# Mutating a minibinder against a HigA family antitoxin

The target is a bacterial addiction module antidote protein of the HigA family, the antitoxin half of a toxin–antitoxin pair. Its binding site spans helices and neighboring loops, with hydrophobic side chains bordered by polar and charged ones.

Target sequence: MAISLPTQHMLHPGEILSEIYMKDRGLNQSSLAEALGCQPRKINEIVNGKRGISAEFAIALAAYFNTSAQMWVRLQADYDLFLAMQKVTA

The binder is a 68-residue minibinder with two helices joined by a loop.

Starting sequence: MSRLERLRRRAERLRRHMVEVEEFFEGLFRRSRERGNEEMLELLKEIKREAMAWLRRELAEVERRIAQ

A model of the two together, with the target as the first chain:
């Protein structure tokens, strides 16, 4: 007996950033990068799942959006663990 | 487009966003339950609550401005 594995769409924290926080505030990648003092490429890579959120960047996001930094760190950790587990089962 | 019309369009967008946010999180909840990841499910519920609270406050402010 096997539980059917769900669709393997993994939640990258960039999805929360783009689909919730950026959309809610009408921010594009350039305007968010300007507000945070970082390169637009960094935001683009995070939103597209190519770059993770470091603890330092989690603090910046938390300050800007008035969230906890732990929220971003926990989302990233879950993503990293899920990805590592996929490699173990490959 | 007048100021009032822009405010009304903003209110409509916010209401649509609230529906989209509900649907987005329902999908994430389903996946988290299927994976048995209770800690992630609770985190996602917290994030949704915060996002919806922000949207409700924003919509209320837009509606206040429309009424002026």
């Amino acid at each position: 007996m096997a539980i059917s594995l769900p669709t393997q769409h993994m939640l990258h924290p960039g999805e929360i950033l783009s689909e919730i926080y950026m959309k809610d505030r009408g921010l594009n990648q350039s305007s968010l990068a300007e507000a945070l003092g970082c390169q637009p490429r960094k935001i683009n890579e995070i939103v597209n799942g190519k770059r993770g959120i470091s603890a330092e960047f989690a603090i910046a996001l938390a300050a800007y959006f008035n969230t906890s930094a732990q929220m971003w760190v926990r989302l990233q950790a879950d993503y990293d663990l899920f990805l590592a587990m996929q490699k173990v089962t490959a | 487009m007048s100021r009032l019309e822009r405010l009304r369009r903003r209110a409509e967008r916010l209401r649509r966003h609230m529906v989209e946010v509900e649907e987005f999180f329902e999908g994430l909840f389903r996946r988290s339950r299927e994976r048995g990841n209770e800690e992630m499910l609770e985190l996602l519920k917290e994030i949704k609550r915060e996002a919806m609270a922000w949207l409700r406050r924003e919509l209320a402010e837009v509606e206040r401005r429309i009424a002026q």

Every structure and binding outcome described here is computed rather than measured.

In the starting model, the binder's first helix lays Val21, Phe24, Phe25 and Leu28 across target Leu11, Ile16, Glu19 and Ile20. Its second helix sets Met40, Leu43 and Ile47 against target Met71, Arg74, Leu75 and Asp78, with Trp54 and Leu55 by target Asp24. Mutations always refer to the binder, and each candidate is made from the best design so far.

## p.Glu50Asp and p.Ala51Leu

Engineered into the starting design, p.Glu50Asp and p.Ala51Leu greatly loosen predicted binding. In the second helix, binder Glu50 grazes target Tyr21 and Thr67, while Ala51 lies just within reach of target Ile20 and Asp24. The candidate cannot be placed reliably on the target. Leucine may be too bulky for position 51, but its effect is not isolated.

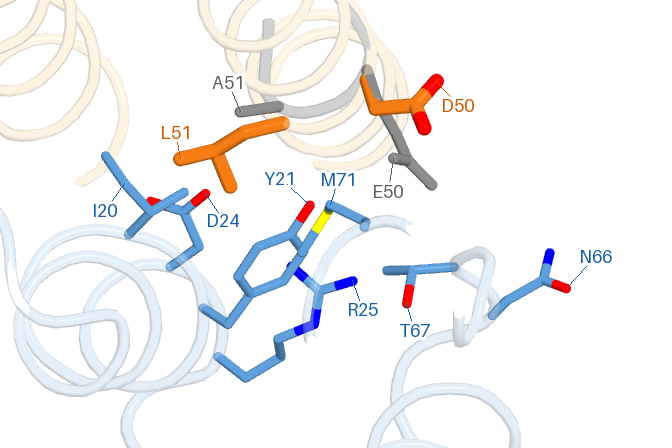
Binder p.Ala51Leu and p.Glu50Asp are laid onto the earlier pose near target Ile20, Tyr21, Asp24 and Thr67, with old side chains gray, new ones orange and target residues blue. Throughout, dashed lines are the polar contacts of just the one model drawn; a bond that most other predictions lack is treated as absent in the text.

## p.Phe25Ile and p.Leu55Tyr

Let's talk about p.Phe25Ile and p.Leu55Tyr. Together they hurt predicted binding. In the first helix, Phe25 spans target Ile16 and Ile20, whereas the smaller isoleucine reaches only Ile20. Binder Tyr55 keeps leucine's contact with target Asp24 and adds a hydrogen bond to it. The lost hydrophobic coverage may outweigh that bond.

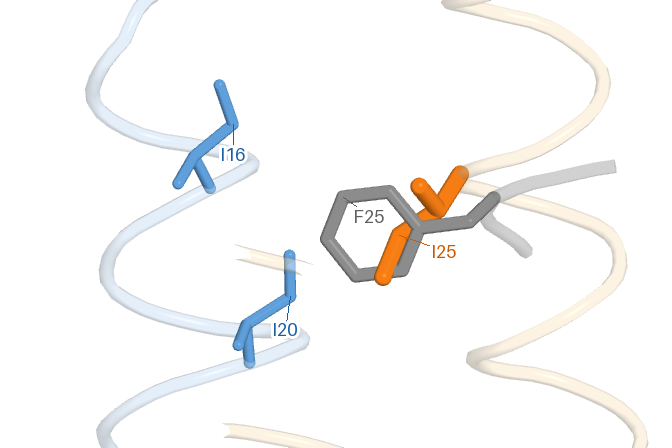
Binder p.Phe25Ile is shown beside target Ile16 and Ile20.

## p.Leu44Phe and p.Ala51Thr

As a result of p.Leu44Phe and p.Ala51Thr, predicted affinity decreases sharply. Both second-helix positions go from glancing contact to real packing, Phe44 against target Leu11 and Thr51 against target Ile20. However, the binder shifts, and its Phe24, Phe25 and Met40 lose target Glu19, Ile16 and Leu75, respectively. The added bulk plausibly displaces existing packing.

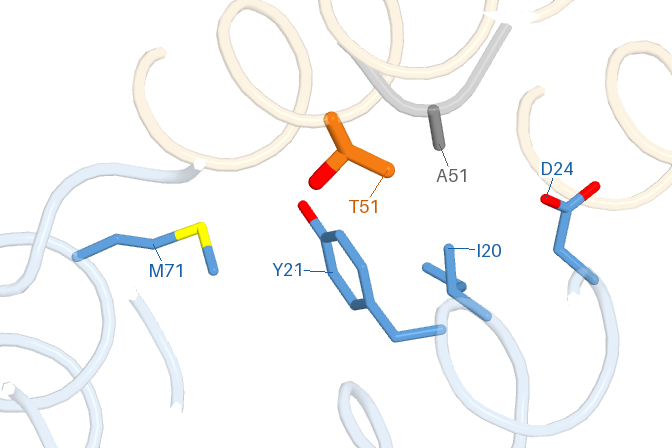
Binder p.Ala51Thr appears among target Ile20, Tyr21, Asp24 and Met71.

## p.Arg10Val, p.Arg31Phe and p.Leu43Met

Predicted affinity after p.Arg10Val, p.Arg31Phe and p.Leu43Met stands far below that of the starting design. Beforehand, the first-helix arginines only brush target Asp24 and His9, while binder Leu43 rests on target Arg74 and Leu75. No dependable pose emerges afterward, so the contacts cannot tell us which mutation matters.

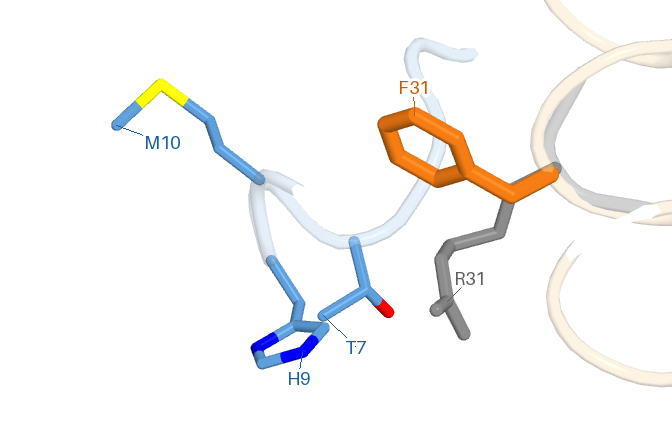
Binder p.Arg31Phe is laid onto the earlier pose near target Thr7, His9 and Met10.

## p.Leu28Ala, p.Arg35Phe and p.Glu50Asp

If p.Leu28Ala, p.Arg35Phe and p.Glu50Asp are applied, binding is expected to stay about flat, so the starting design stays. Binder Ala28 loses target Leu11, and Asp50 makes no lasting contact. Position 35 trades a salt bridge with target Asp78 for packing against target His9 and Phe82. Gains and losses may cancel.

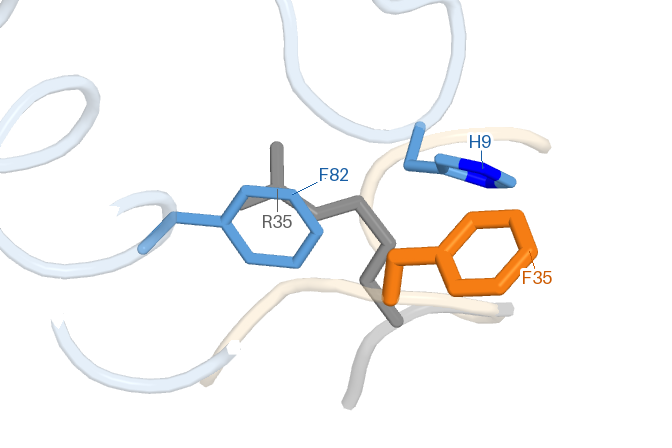
Binder p.Arg35Phe is shown by target His9 and Phe82, with the old binder laid onto the new pose.

## p.Ile47Leu and p.Trp54Asn

Introduced into the starting design, p.Ile47Leu and p.Trp54Asn greatly loosen modelled binding. Binder Ile47 originally sits against target Met71 and Leu75, and Trp54 covers target Asp24 and Arg25. Reshaping one contact while removing a large ring may unsettle the second helix, though the new pose is too uncertain to check.

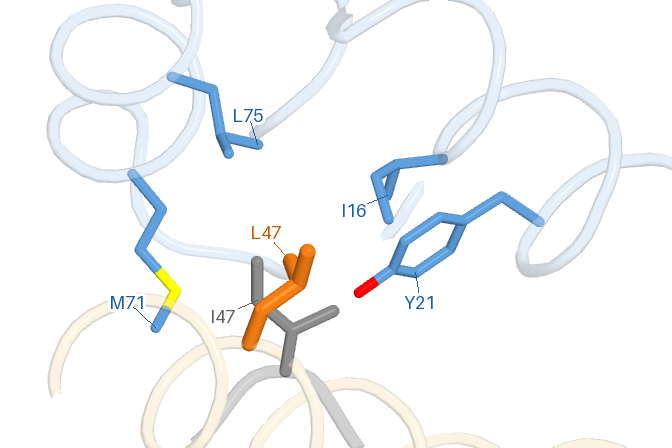
Binder p.Ile47Leu is drawn with target Ile16, Tyr21, Met71 and Leu75.

## p.Arg31Ile, p.Leu43Gln and p.Trp54Asn

Consider p.Arg31Ile, p.Leu43Gln and p.Trp54Asn. They hurt predicted binding badly and leave no trustworthy pose. Binder Arg31 only skims target His9, so the other mutations seem likelier causes: polar glutamine replaces a leucine lying against target Arg74 and Leu75, and the ring over target Asp24 and Arg25 disappears again.

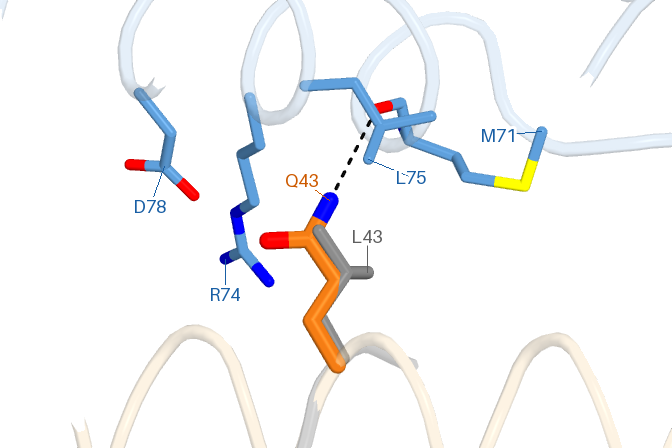
Binder p.Leu43Gln appears with target Met71, Arg74, Leu75 and Asp78.

## p.Arg13His and p.Glu39Ser

As a result of p.Arg13His and p.Glu39Ser, predicted affinity increases, and both are carried forward. Early in the second helix, Glu39 hardly meets target Arg74, whereas Ser39 hydrogen-bonds to it through the binder's backbone. The smaller side chain may permit a closer approach. Position 13, in the first helix, has no stable target contact before or after, so any contribution from it is unexplained.

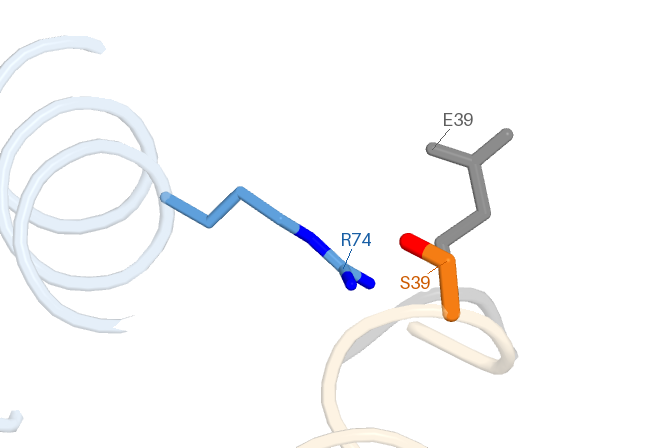
Binder p.Glu39Ser is shown beside target Arg74.

## p.Leu28Trp, p.Arg35Ala and p.Trp54Asn

Computed affinity after p.Leu28Trp, p.Arg35Ala and p.Trp54Asn stands above that of the best design so far, and all three are kept. Where Leu28 touches only target Leu11, tryptophan's broad ring covers the target loop at His9, Met10 and Leu11. Binder Ala35 gives up arginine's packing, by now against target Pro6 and Phe82. Position 54 leaves target Asp24 and Arg25 to hydrogen-bond with the backbone of target Asn66.

The pose shifts too. Binder Arg10 gains a salt bridge to target Asp24 and His13 bonds to the backbone of target Lys23, while binder Asn37 releases target Asp78. Notice that p.Trp54Asn also appears in two much poorer candidates, so a mutation is hard to judge apart from its company.

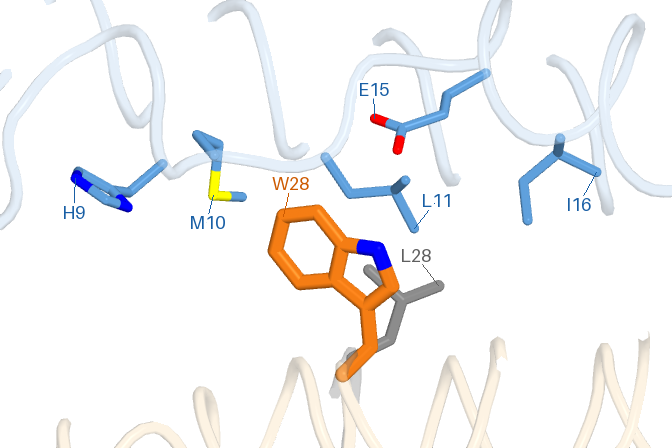
Binder p.Leu28Trp is drawn with target His9, Met10, Leu11, Glu15 and Ile16.

## p.Ile47Ala, p.Glu58Arg and p.Arg65Glu

If p.Ile47Ala, p.Glu58Arg and p.Arg65Glu are applied to the second helix, predicted binding stays roughly flat, and the candidate is set aside. Binder Ala47 keeps target Met71 but loses Ile16 and Leu75. Binder Arg58 turns a like-charge approach to target Asp24 into a salt bridge, yet sits near the target's positive Arg25. Position 65 stays out of contact. Binder Arg10 and His13 lose bonds to target Asp24 and Lys23, perhaps offsetting any gain.

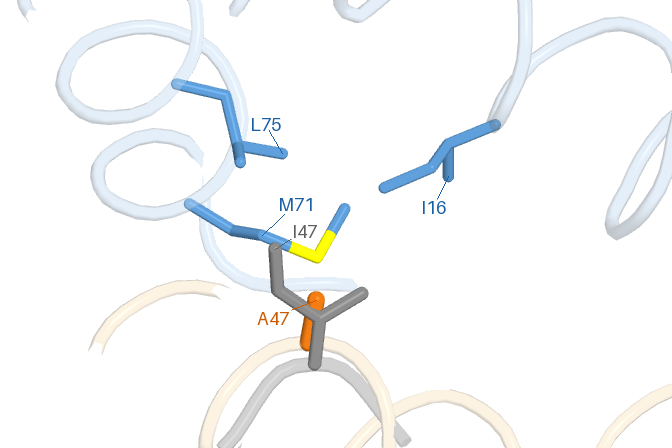
Binder p.Ile47Ala appears beside target Ile16, Met71 and Leu75.

## p.Glu50Tyr and p.Asn54His

Engineered into the best design so far, p.Glu50Tyr and p.Asn54His loosen predicted binding. Binder Glu50 lies against target Thr67 and hydrogen-bonds to the backbone of Ser68, and tyrosine does neither. Binder His54 bonds to target Asp24 in place of the Asn66 backbone. Both mutations let go of the same target loop, which probably explains the decline.

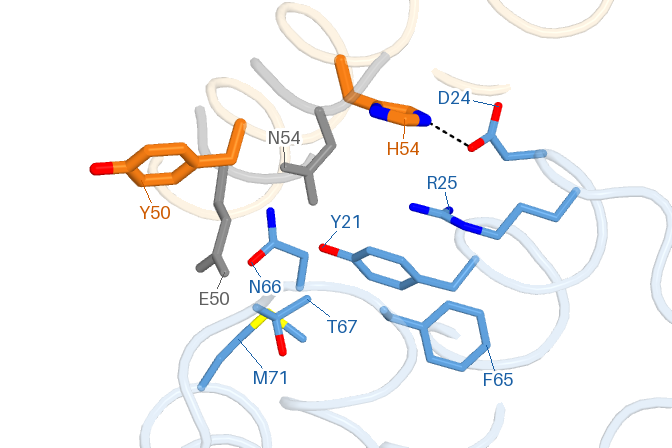
Binder p.Asn54His and p.Glu50Tyr are shown near target Asp24, Phe65, Asn66 and Thr67.

## p.His13Glu and p.Trp28Leu

Let's turn to p.His13Glu and p.Trp28Leu. They hurt modelled binding severely. Binder His13 hydrogen-bonds to the backbone of target Lys23 and Asp24, whereas glutamate makes no steady contact and may be repelled by that aspartate. Binder Leu28 retains only target Leu11, and Arg10 loses its hold on target Asp24. The first helix thus sheds contacts at both ends.

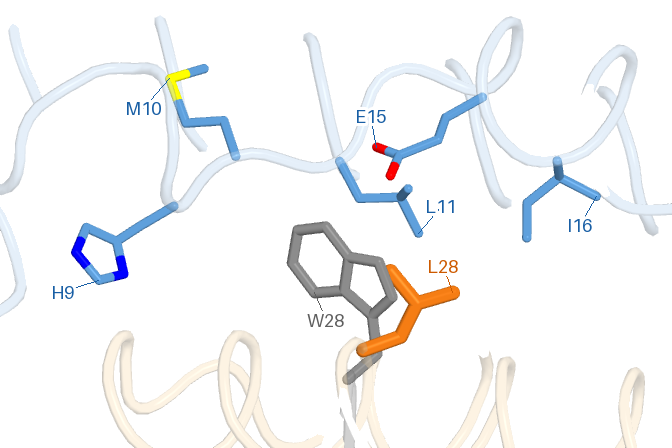
Binder p.Trp28Leu is drawn near target His9, Met10 and Leu11.

## p.Trp28Phe and p.Leu44Met

As a result of p.Trp28Phe and p.Leu44Met, computed affinity decreases. Binder Phe28 keeps target Leu11 but misses His9 and Met10. Binder Met44 settles against target Leu11 and Leu75, where leucine only grazes Leu11. This extra packing apparently cannot make up for the smaller ring.

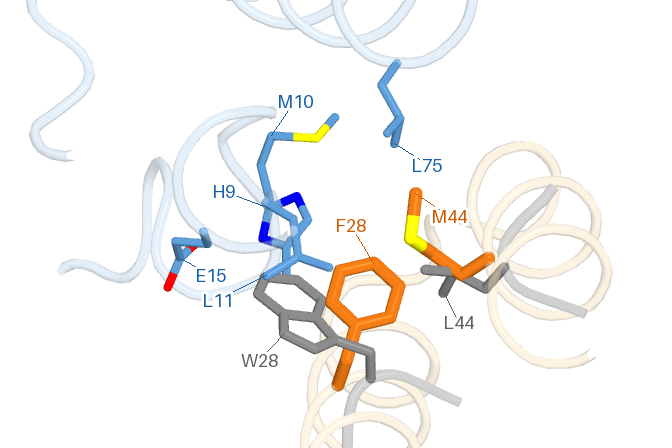
Binder p.Trp28Phe and p.Leu44Met appear with target His9, Met10, Leu11 and Leu75.

## p.Trp28Ser, p.Leu43Tyr and p.Glu58Asn

Predicted affinity after p.Trp28Ser, p.Leu43Tyr and p.Glu58Asn stands below that of the best design so far. Binder Ser28 scarcely reaches target Leu11. Tyrosine at 43 leaves target Arg74 and Leu75 for Met10 and Asp78, hydrogen-bonding to the latter. Binder Asn58 replaces the like-charge pairing with target Asp24 by a hydrogen bond. Lost packing, including binder Phe25 on target Ile16, may outweigh these polar gains.

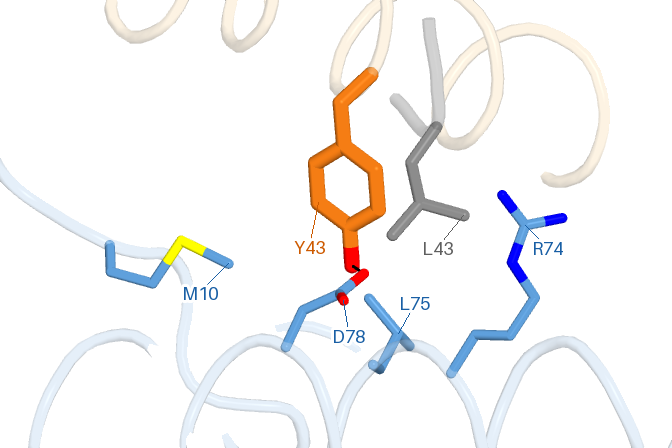
Binder p.Leu43Tyr is shown among target Met10, Arg74, Leu75 and Asp78.

## p.Ile47Ala and p.Arg49Ala

If p.Ile47Ala and p.Arg49Ala are applied, predicted binding goes up, and both are carried forward. Binder Ala47 again keeps only target Met71, and position 49 has no lasting contact either way. Nearby, binder Glu50 gains a hydrogen bond to target Ser68 and packing against Met71, while binder Asn54 bonds to the backbone of target Phe65. Alanine may let the helix settle closer. However, p.Ile47Ala brings no net gain with its earlier partners, so it cannot take sole credit.

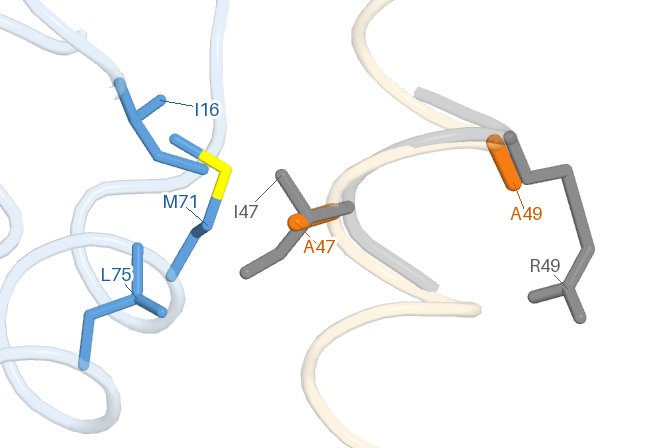
Binder p.Ile47Ala and p.Arg49Ala are drawn with target Ile16, Met71 and Leu75.

## p.Val21Arg, p.Gly36Lys and p.Ala47Gly

Built into the best design so far, p.Val21Arg, p.Gly36Lys and p.Ala47Gly greatly loosen predicted binding, and no reliable pose remains. Binder Val21 and Ala47 previously meet target Ile20 and Met71, while Gly36 sits in the loop, clear of the target. Any of them could matter: arginine brings charge to a hydrophobic contact, lysine may strain the turn, and glycine tends to destabilize helices.

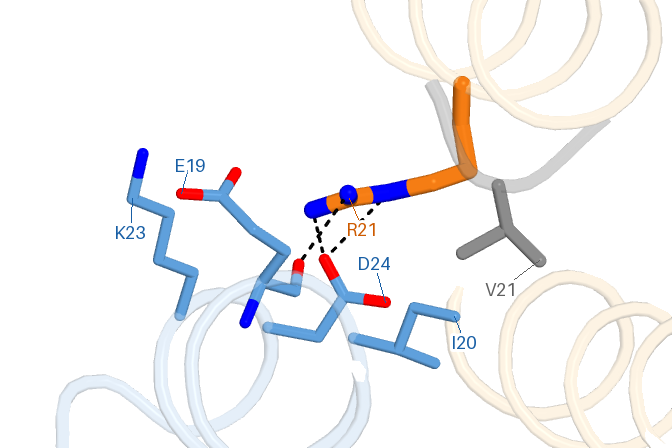
Binder p.Val21Arg appears near target Glu19, Ile20, Lys23 and Asp24.

## p.His17Tyr and p.Trp28Tyr

Let's talk about p.His17Tyr and p.Trp28Tyr. They hurt predicted binding greatly. In the first helix, Tyr17 preserves histidine's contacts with target Ile20, Lys23 and Asp24 and adds a bond to the Glu19 backbone. Binder Tyr28 hydrogen-bonds to target His9 and Glu15 but loses Met10. Binder His13 also releases the backbone of target Lys23, and Leu55 leaves target Asp24. These mixed changes do not readily explain so large a drop.

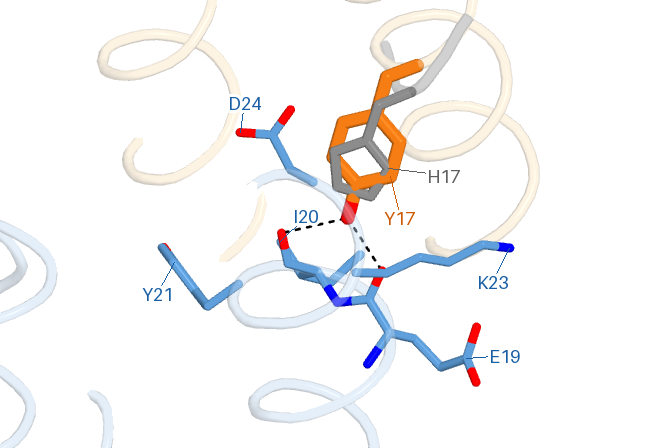
Binder p.His17Tyr is shown with target Glu19, Ile20, Lys23 and Asp24.

## The resulting design

The best design overall carries p.Arg13His, p.Leu28Trp, p.Arg35Ala, p.Glu39Ser, p.Ile47Ala, p.Arg49Ala and p.Trp54Asn. It is predicted to bind far better than the start, with a confidently modelled interface.

Final sequence: MSRLERLRRRAEHLRRHMVEVEEFFEGWFRRSREAGNESMLELLKEAKAEAMANLRRELAEVERRIAQ

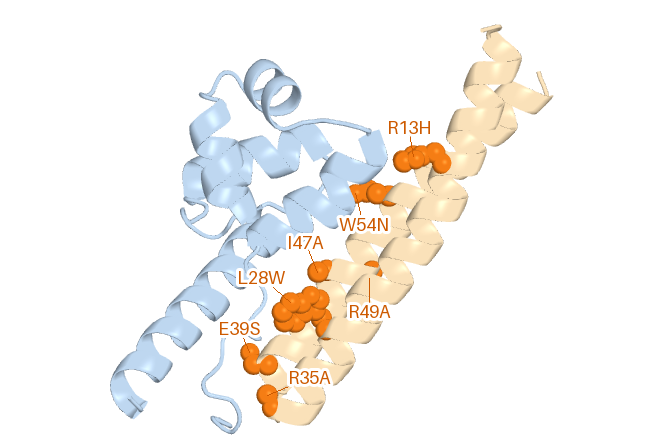
The whole final complex shows the target in pale blue and the binder in pale orange, with side chains that differ from the start as orange spheres.

## What this target wants from a binder

On the first helix, the predictions favor hydrophobic Val21, Phe24 and Phe25 over the patch around target Ile16 and Ile20, and tryptophan at 28 across target His9, Met10 and Leu11. Every candidate replacing that tryptophan fares worse, although each carries other mutations. They also favor hydrogen-bond donors, binder Arg10, His13 and His17, facing the target backbone at Ile20, Lys23 and Asp24, with the arginine balancing the aspartate's charge.

On the second helix, they favor nonpolar Met40 and Leu43 against target Met10, Arg74, Leu75 and Asp78, an acidic Glu46 paired with target Arg74, and a small Ala47 beside target Met71. Polar Glu50 and Asn54 hold the target's stretch from Phe65 to Ser68.

Judging from combined mutations, the predictions disfavor bulk at binder position 51, smaller side chains at 25 or 28, an acid at 13, charge at 21 and replacement of Leu43. They also caution against trading broad packing for extra hydrogen bonds.